User: My target is a CP4-like integrase from Halomonas sp. BC04, possibly just one domain.

Target: MPPPKKGGMNGGTTTCFPFGALMSHRQTNKLTATAVRNAKSRVRTFRLADGGGLYLEVTPSGGKYWRLKYRFHGKEKRLAIGVYGSKDGDVSLAQARDERDKANKLLAQGSDPSTVK

Starting nanobody: QVQLVESGGGLVQPGGSLRLSCAASGFVLSVFDTYWVRQAPGKGPEWLSHMSYDSGSTKYTDSVKGRFTISRDNAKNTLYLQMNSLKPDDTAVYYCVAEFYNVPGLIYWGQGTQVTVSS

Predicted structure:
Amino acid sequence: MPPPKKGGMNGGTTTCFPFGALMSHRQTNKLTATAVRNAKSRVRTFRLADGGGLYLEVTPSGGKYWRLKYRFHGKEKRLAIGVYGSKDGDVSLAQARDERDKANKLLAQGSDPSTVK
Amino acid sequence: QVQLVESGGGLVQPGGSLRLSCAASGFVLSVFDTYWVRQAPGKGPEWLSHMSYDSGSTKYTDSVKGRFTISRDNAKNTLYLQMNSLKPDDTAVYYCVAEFYNVPGLIYWGQGTQVTVSS
């Protein structure tokens, strides 16, 4: 329920703001498990974005690493989340998204996720 | 505790000016997109103005463009709305809204402040 003094603008979402062009930059969950699993190394490091600052970095050696790009005190920073995989200690797409969401909550509260992790 | 608190409302004559303040606590405005919204009696909400989280973009609805100015002081964690050339039709409860820039769904609303423009 939005704040108690108003109804929704349509079928129950407040994400339909009149200035809608700004909504697209918040899109998340862009990657599929298949796209992450099937990503192949290239001559240079490249990145696949999931949104909310989360991306998969793929190195020429074939390593796949979850990272979070964020801003803190006007500076762009990057948090290492972990190595992609399905084995013990590896980080799945779902787990990387959980870590992104935790980090973004800390950012909203004014804390640097890199110093808390 | 997350909180947005509007202040600066009141009674003003047509042609007058008011400056609304919206103080945020429990979160940091510099990573939120911010908005001013008003609701007149018996009407739905009207979204008046937007400022992007990095202060790089501001937008206004036509009914207030040229009369209202959104601004933000990140050091004070406070959003402002300067309202000039006020008209009786501007009478409403004014709310500030903050939306986290990076992911959807993290949205905070203030409790509102009354502005009344009357002779």

Where is the site?

Expert: The nanobody is modelled against the target's N-terminal region, Gly52 loop, Arg71 strand and the helix around Ala108. All structures and outcomes here come from computation, not measurement. Numbering is sequential along each chain, not by an antibody scheme.

User: Evaluate V31I, D33A, Y35T and H50V together: better, worse or equivalent?

Expert: A worse binder, by prediction, with no reliable pose. The mutations remove Asp33's salt bridge to target Arg26 and the rings resting on target Phe17, Phe19 and Leu22. Their individual effects cannot be separated.

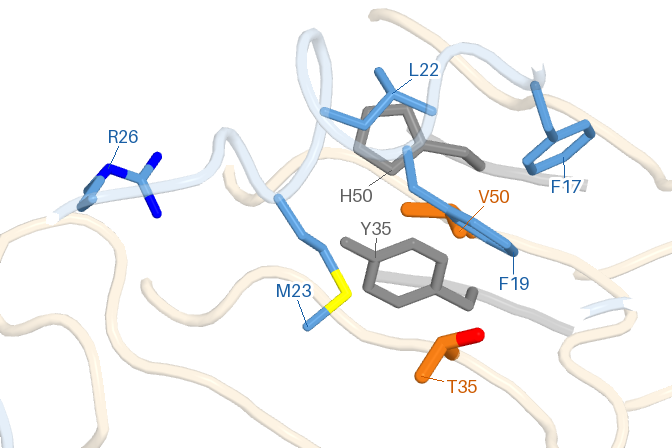
H50V and Y35T near target Phe17, Phe19 and Leu22, with old side chains gray, new ones orange and target residues blue. These views use one predicted model apiece and draw its polar contacts as dashes; the discussion ignores those that don't recur across predictions.

User: I need something at least as good as the working design. Does D54E qualify?

Expert: No, it is predicted to fall short. The mutant cannot be placed confidently, yet binder Asp54 has no stable contact to lose, so the cause is unclear.

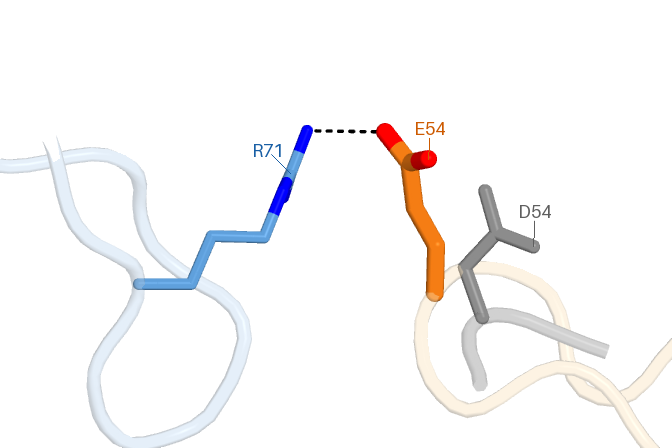
D54E beside target Arg71.

User: Where does F27S stand against the working design?

Expert: Far ahead in predicted binding, and it becomes the working design. Phe27 only grazes the target, whereas Ser27 hydrogen-bonds to target Ala108's backbone and lies against Gln109. A small hydroxyl side chain probably suits this helix end. The pose shifts, bringing binder Tyr53 onto target His25, while binder Val28 loses its backbone bond to Ala108.

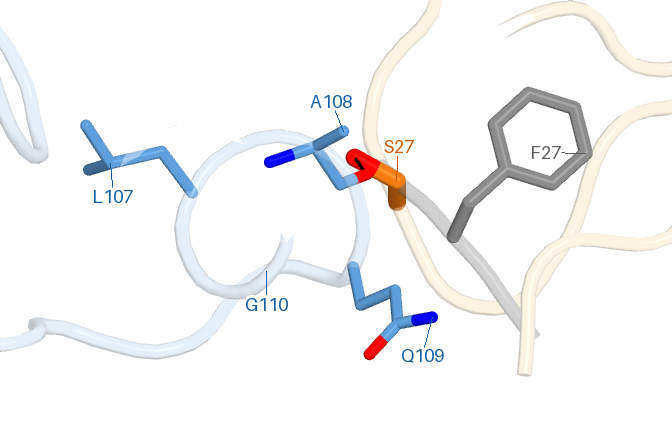
F27S beside target Ala108 and Gln109.

User: Is Y53H, K59E, F100W plus N102T better, worse or equivalent?

Expert: Much worse, as modelled, with no dependable pose. The original residues touch target His25, Phe17, the Ala108 helix and Gly52, so several losses could contribute.

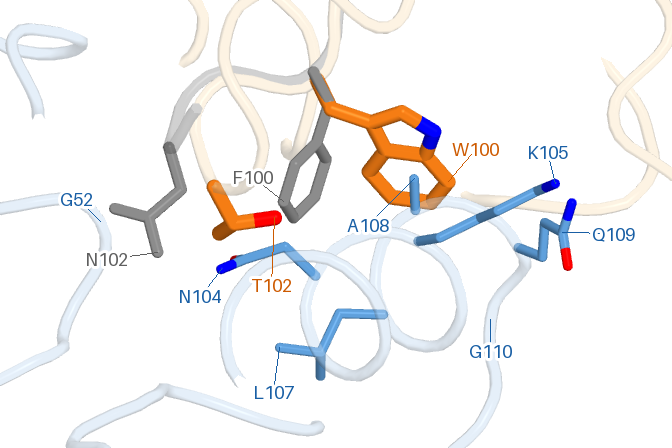
N102T and F100W laid onto the earlier pose, near target Gly52, Asn104 and Ala108.

User: Does I107W at least match the working design?

Expert: Yes, it is predicted to match, though it is not adopted. Ile107 rests against target Lys6; tryptophan merely brushes target Phe17, apparently making little use of its ring.

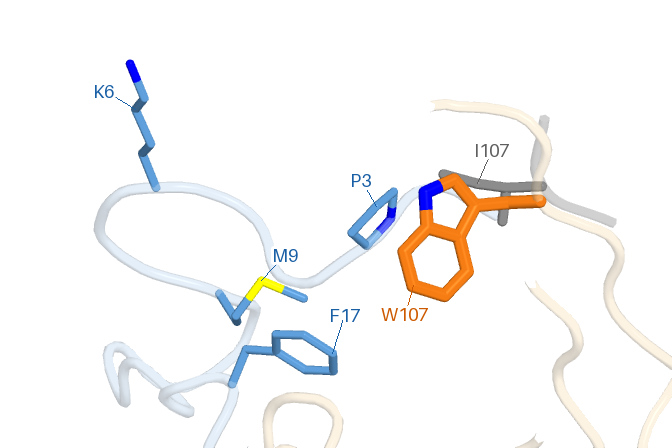
I107W near target Lys6 and Phe17.

User: Where does the S27E, F32Y, D33N and P104R mutant stand?

Expert: Far behind in the predictions. In a shifted pose, binder position 27 loses its hydrogen bond, 32 its contact with target Ala108, and 33 its bonds to target His25 and Arg26. Removing an acid and adding arginine near Arg26 is plausibly unfavorable, but neither mutation is isolated.

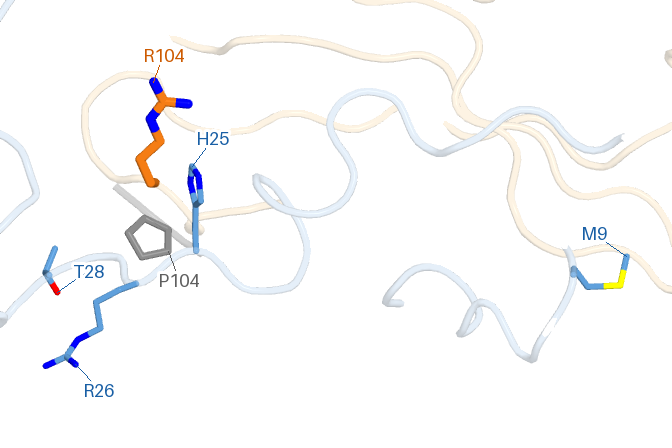
P104R near target His25 and Arg26.

User: Evaluate H50I, Y53A, E99F and P104W together.

Expert: Predicted binding is much worse, and no convincing pose emerges. Binder Glu99 forms salt bridges with target Lys6 and Arg26, and binder Pro104 sits against that arginine. Bulky, uncharged replacements may disrupt this arrangement.

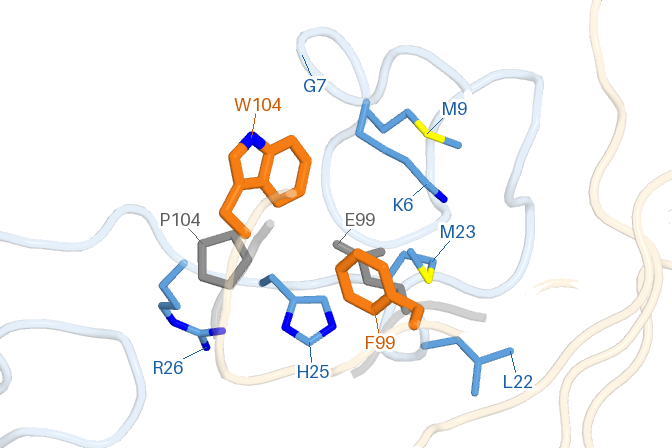
P104W and E99F near target Lys6 and Arg26.

User: Does F32R clear the working design's bar?

Expert: No, it is predicted to fall far short, with its placement uncertain. Binder Phe32 covers target Ala108, a nonpolar surface probably ill-suited to arginine's charge.

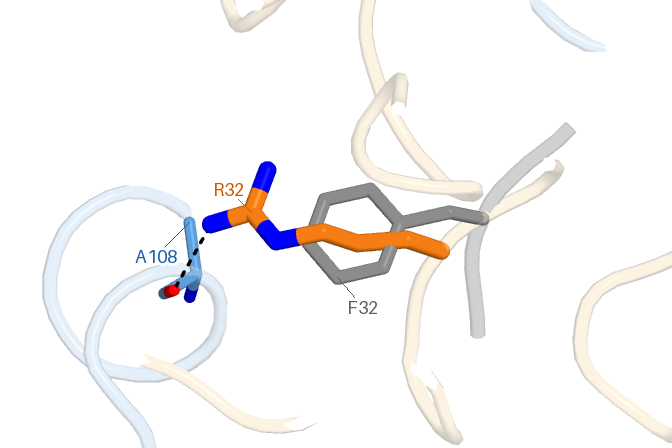
F32R beside target Ala108.

User: Where does N102Q stand?

Expert: Ahead in predicted binding, making it the working design. Glutamine keeps the hydrogen bonds to target Asn104 and the Gly52 backbone, adds bonding to target Lys69's backbone, and touches Gly53. The pose shifts, and the extra methylene seems to supply useful reach.

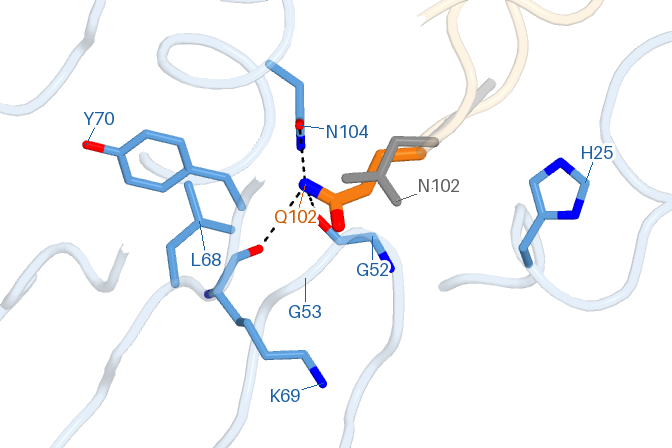
N102Q among target Gly52, Gly53, Lys69 and Asn104.

User: On this background, is I107W better, worse or equivalent?

Expert: Equivalent, as computed, so Ile107 stays. Isoleucine now lies against target Phe19, while tryptophan finds no lasting partner, suggesting that contact contributes little.

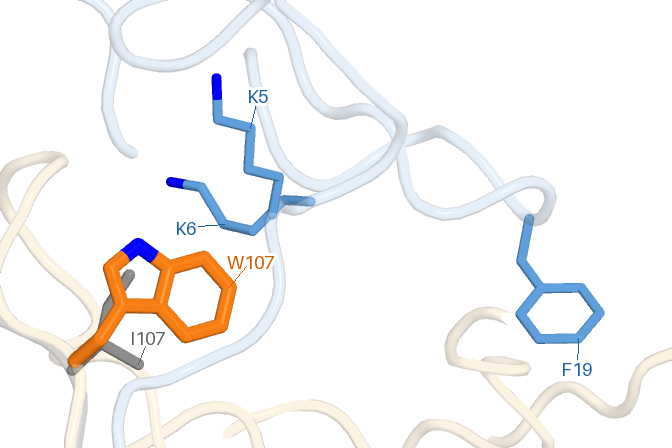
I107W near target Lys5, Lys6 and Phe19.

User: Is D54E at least as good as this working design?

Expert: No, it is predicted to fall well short. Neither acid holds a steady target contact, but the pose moves: binder Asp33 loses its hydrogen bond to target His25, and binder Trp47 leaves target Pro4. The large penalty appears indirect.

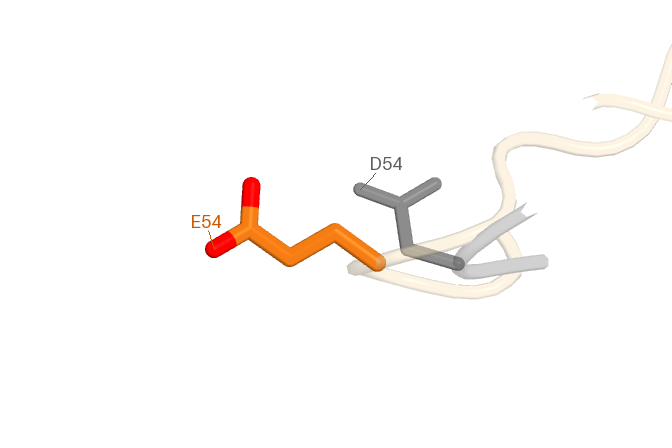
D54E, with no target residue close enough to draw.

User: Where does Q102Y rank?

Expert: Far behind, by prediction. The nanobody sits differently, with Tyr102 against target Phe72 and Leu107 and its backbone bonded to target Arg71. The ring probably cannot reproduce glutamine's amide bonding near target Gly52.

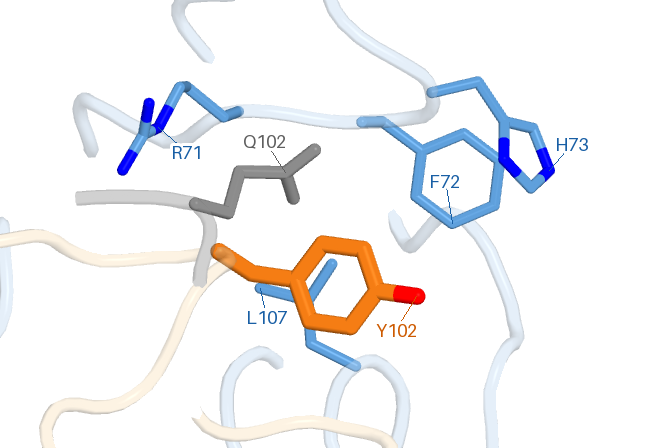
Q102Y near target Arg71, Phe72 and Leu107, with the old binder laid onto the new pose.

User: Evaluate D33Y, F100S, Y101I and Y108A together.

Expert: A much worse binder is predicted, without a trustworthy pose. The mutant gives up Asp33's salt bridge to target Arg26, Phe100's ring on the target helix and Tyr101's ring on target Arg71. Any of these could matter.

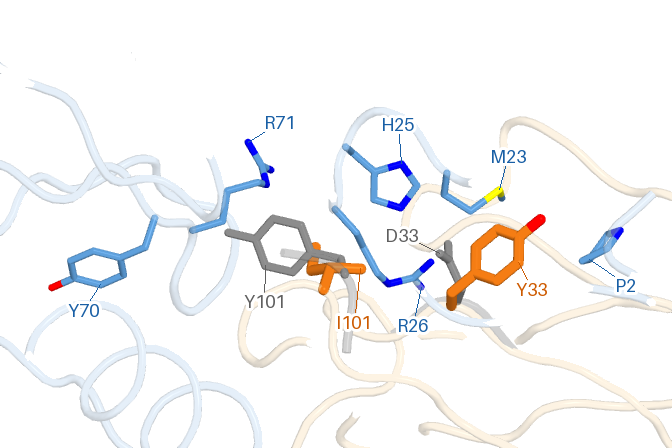
D33Y and Y101I laid onto the earlier pose, near target His25, Arg26 and Arg71.

User: Does V31M meet the bar?

Expert: Yes, it is predicted to match the working design, but is not kept. Valine skims target Arg71; the longer methionine reaches target Leu107 without evident benefit.

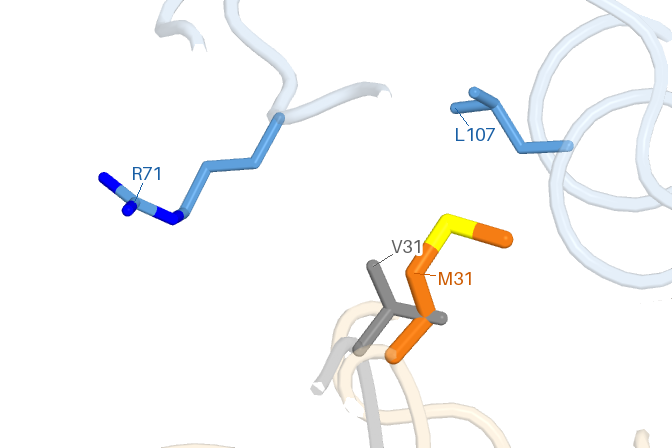
V31M near target Arg71 and Leu107.

User: Where does Y101V stand?

Expert: Far behind in predicted binding, with no reliable placement. Binder Tyr101 lies along target Arg71 and hydrogen-bonds to its backbone. Valine lacks both the reach and the hydroxyl, which likely explains the loss.

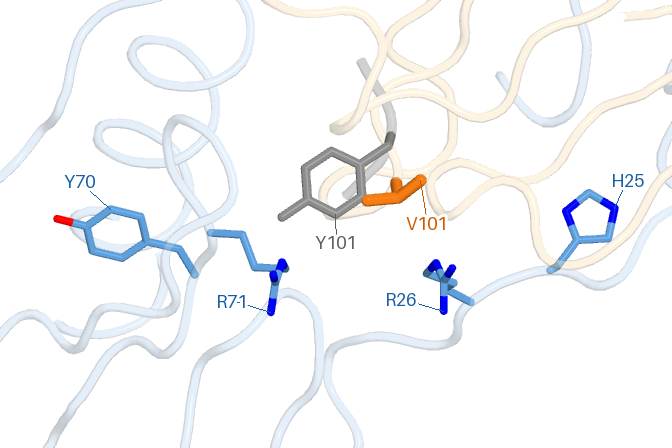
Y101V near target His25 and Arg71.

User: Is V31M, D54E, L106I plus I107W better, worse or equivalent?

Expert: Better, as modelled, and all four are carried forward. In a shifted pose, Met31 meets target Leu107, Trp107 meets target Pro3, and binder Trp47 gains target Pro18. Ile106 keeps leucine's contacts with target Lys105 and Ala108, while Glu54 still has no steady partner. Separately, V31M and I107W are neutral and D54E is harmful; L106I is never tested alone, so the gain could come from it or from the combination.

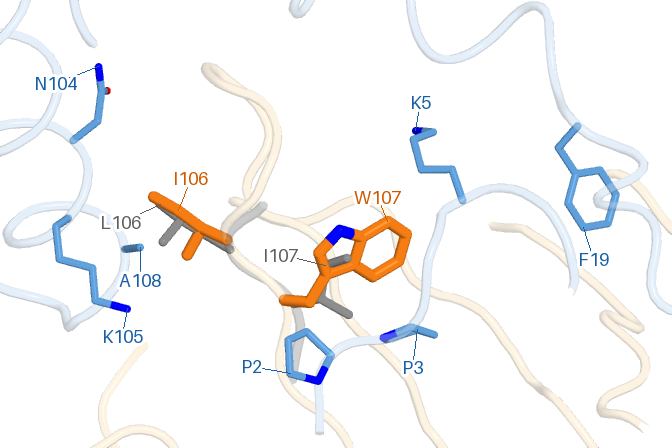
L106I and I107W near target Pro3, Lys105 and Ala108.

User: Which design is best overall, and what does this target want?

Expert: That last mutant, which has a confidently modelled interface and far better predicted binding than the start. It carries F27S, V31M, D54E, N102Q, L106I and I107W.

Sequence: QVQLVESGGGLVQPGGSLRLSCAASGSVLSMFDTYWVRQAPGKGPEWLSHMSYESGSTKYTDSVKGRFTISRDNAKNTLYLQMNSLKPDDTAVYYCVAEFYQVPGIWYWGQGTQVTVSS

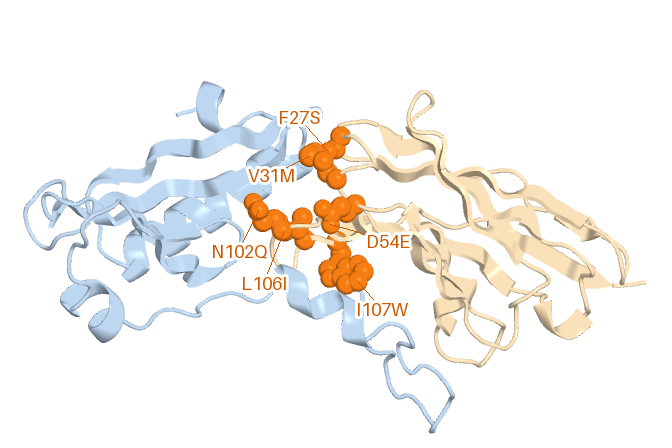
The final complex, with the target pale blue, the binder pale orange and side chains differing from the start as orange spheres.

The predictions favor polar side chains sized to reach the target's backbone: serine at binder position 27 for Ala108, glutamine at 102 for Gly52 and Lys69, and tyrosine at 101 for Arg71. They also favor nonpolar binder Phe32 against target Ala108.

Binder Asp33, Glu99 and Pro104 surround target Arg26, binder Phe100 covers the Ala108 helix, and binder Tyr35 and His50 meet the target's hydrophobic Phe17–Leu22 stretch. Keeping these acids and rings looks favorable, though the evidence comes only from combined mutations.

The predictions argue against arginine at binder position 32, valine at 101, tyrosine at 102, and stripping negative charge from around target Arg26. They also favor checking mutations in context, since one that is neutral or harmful alone can belong to a better combination.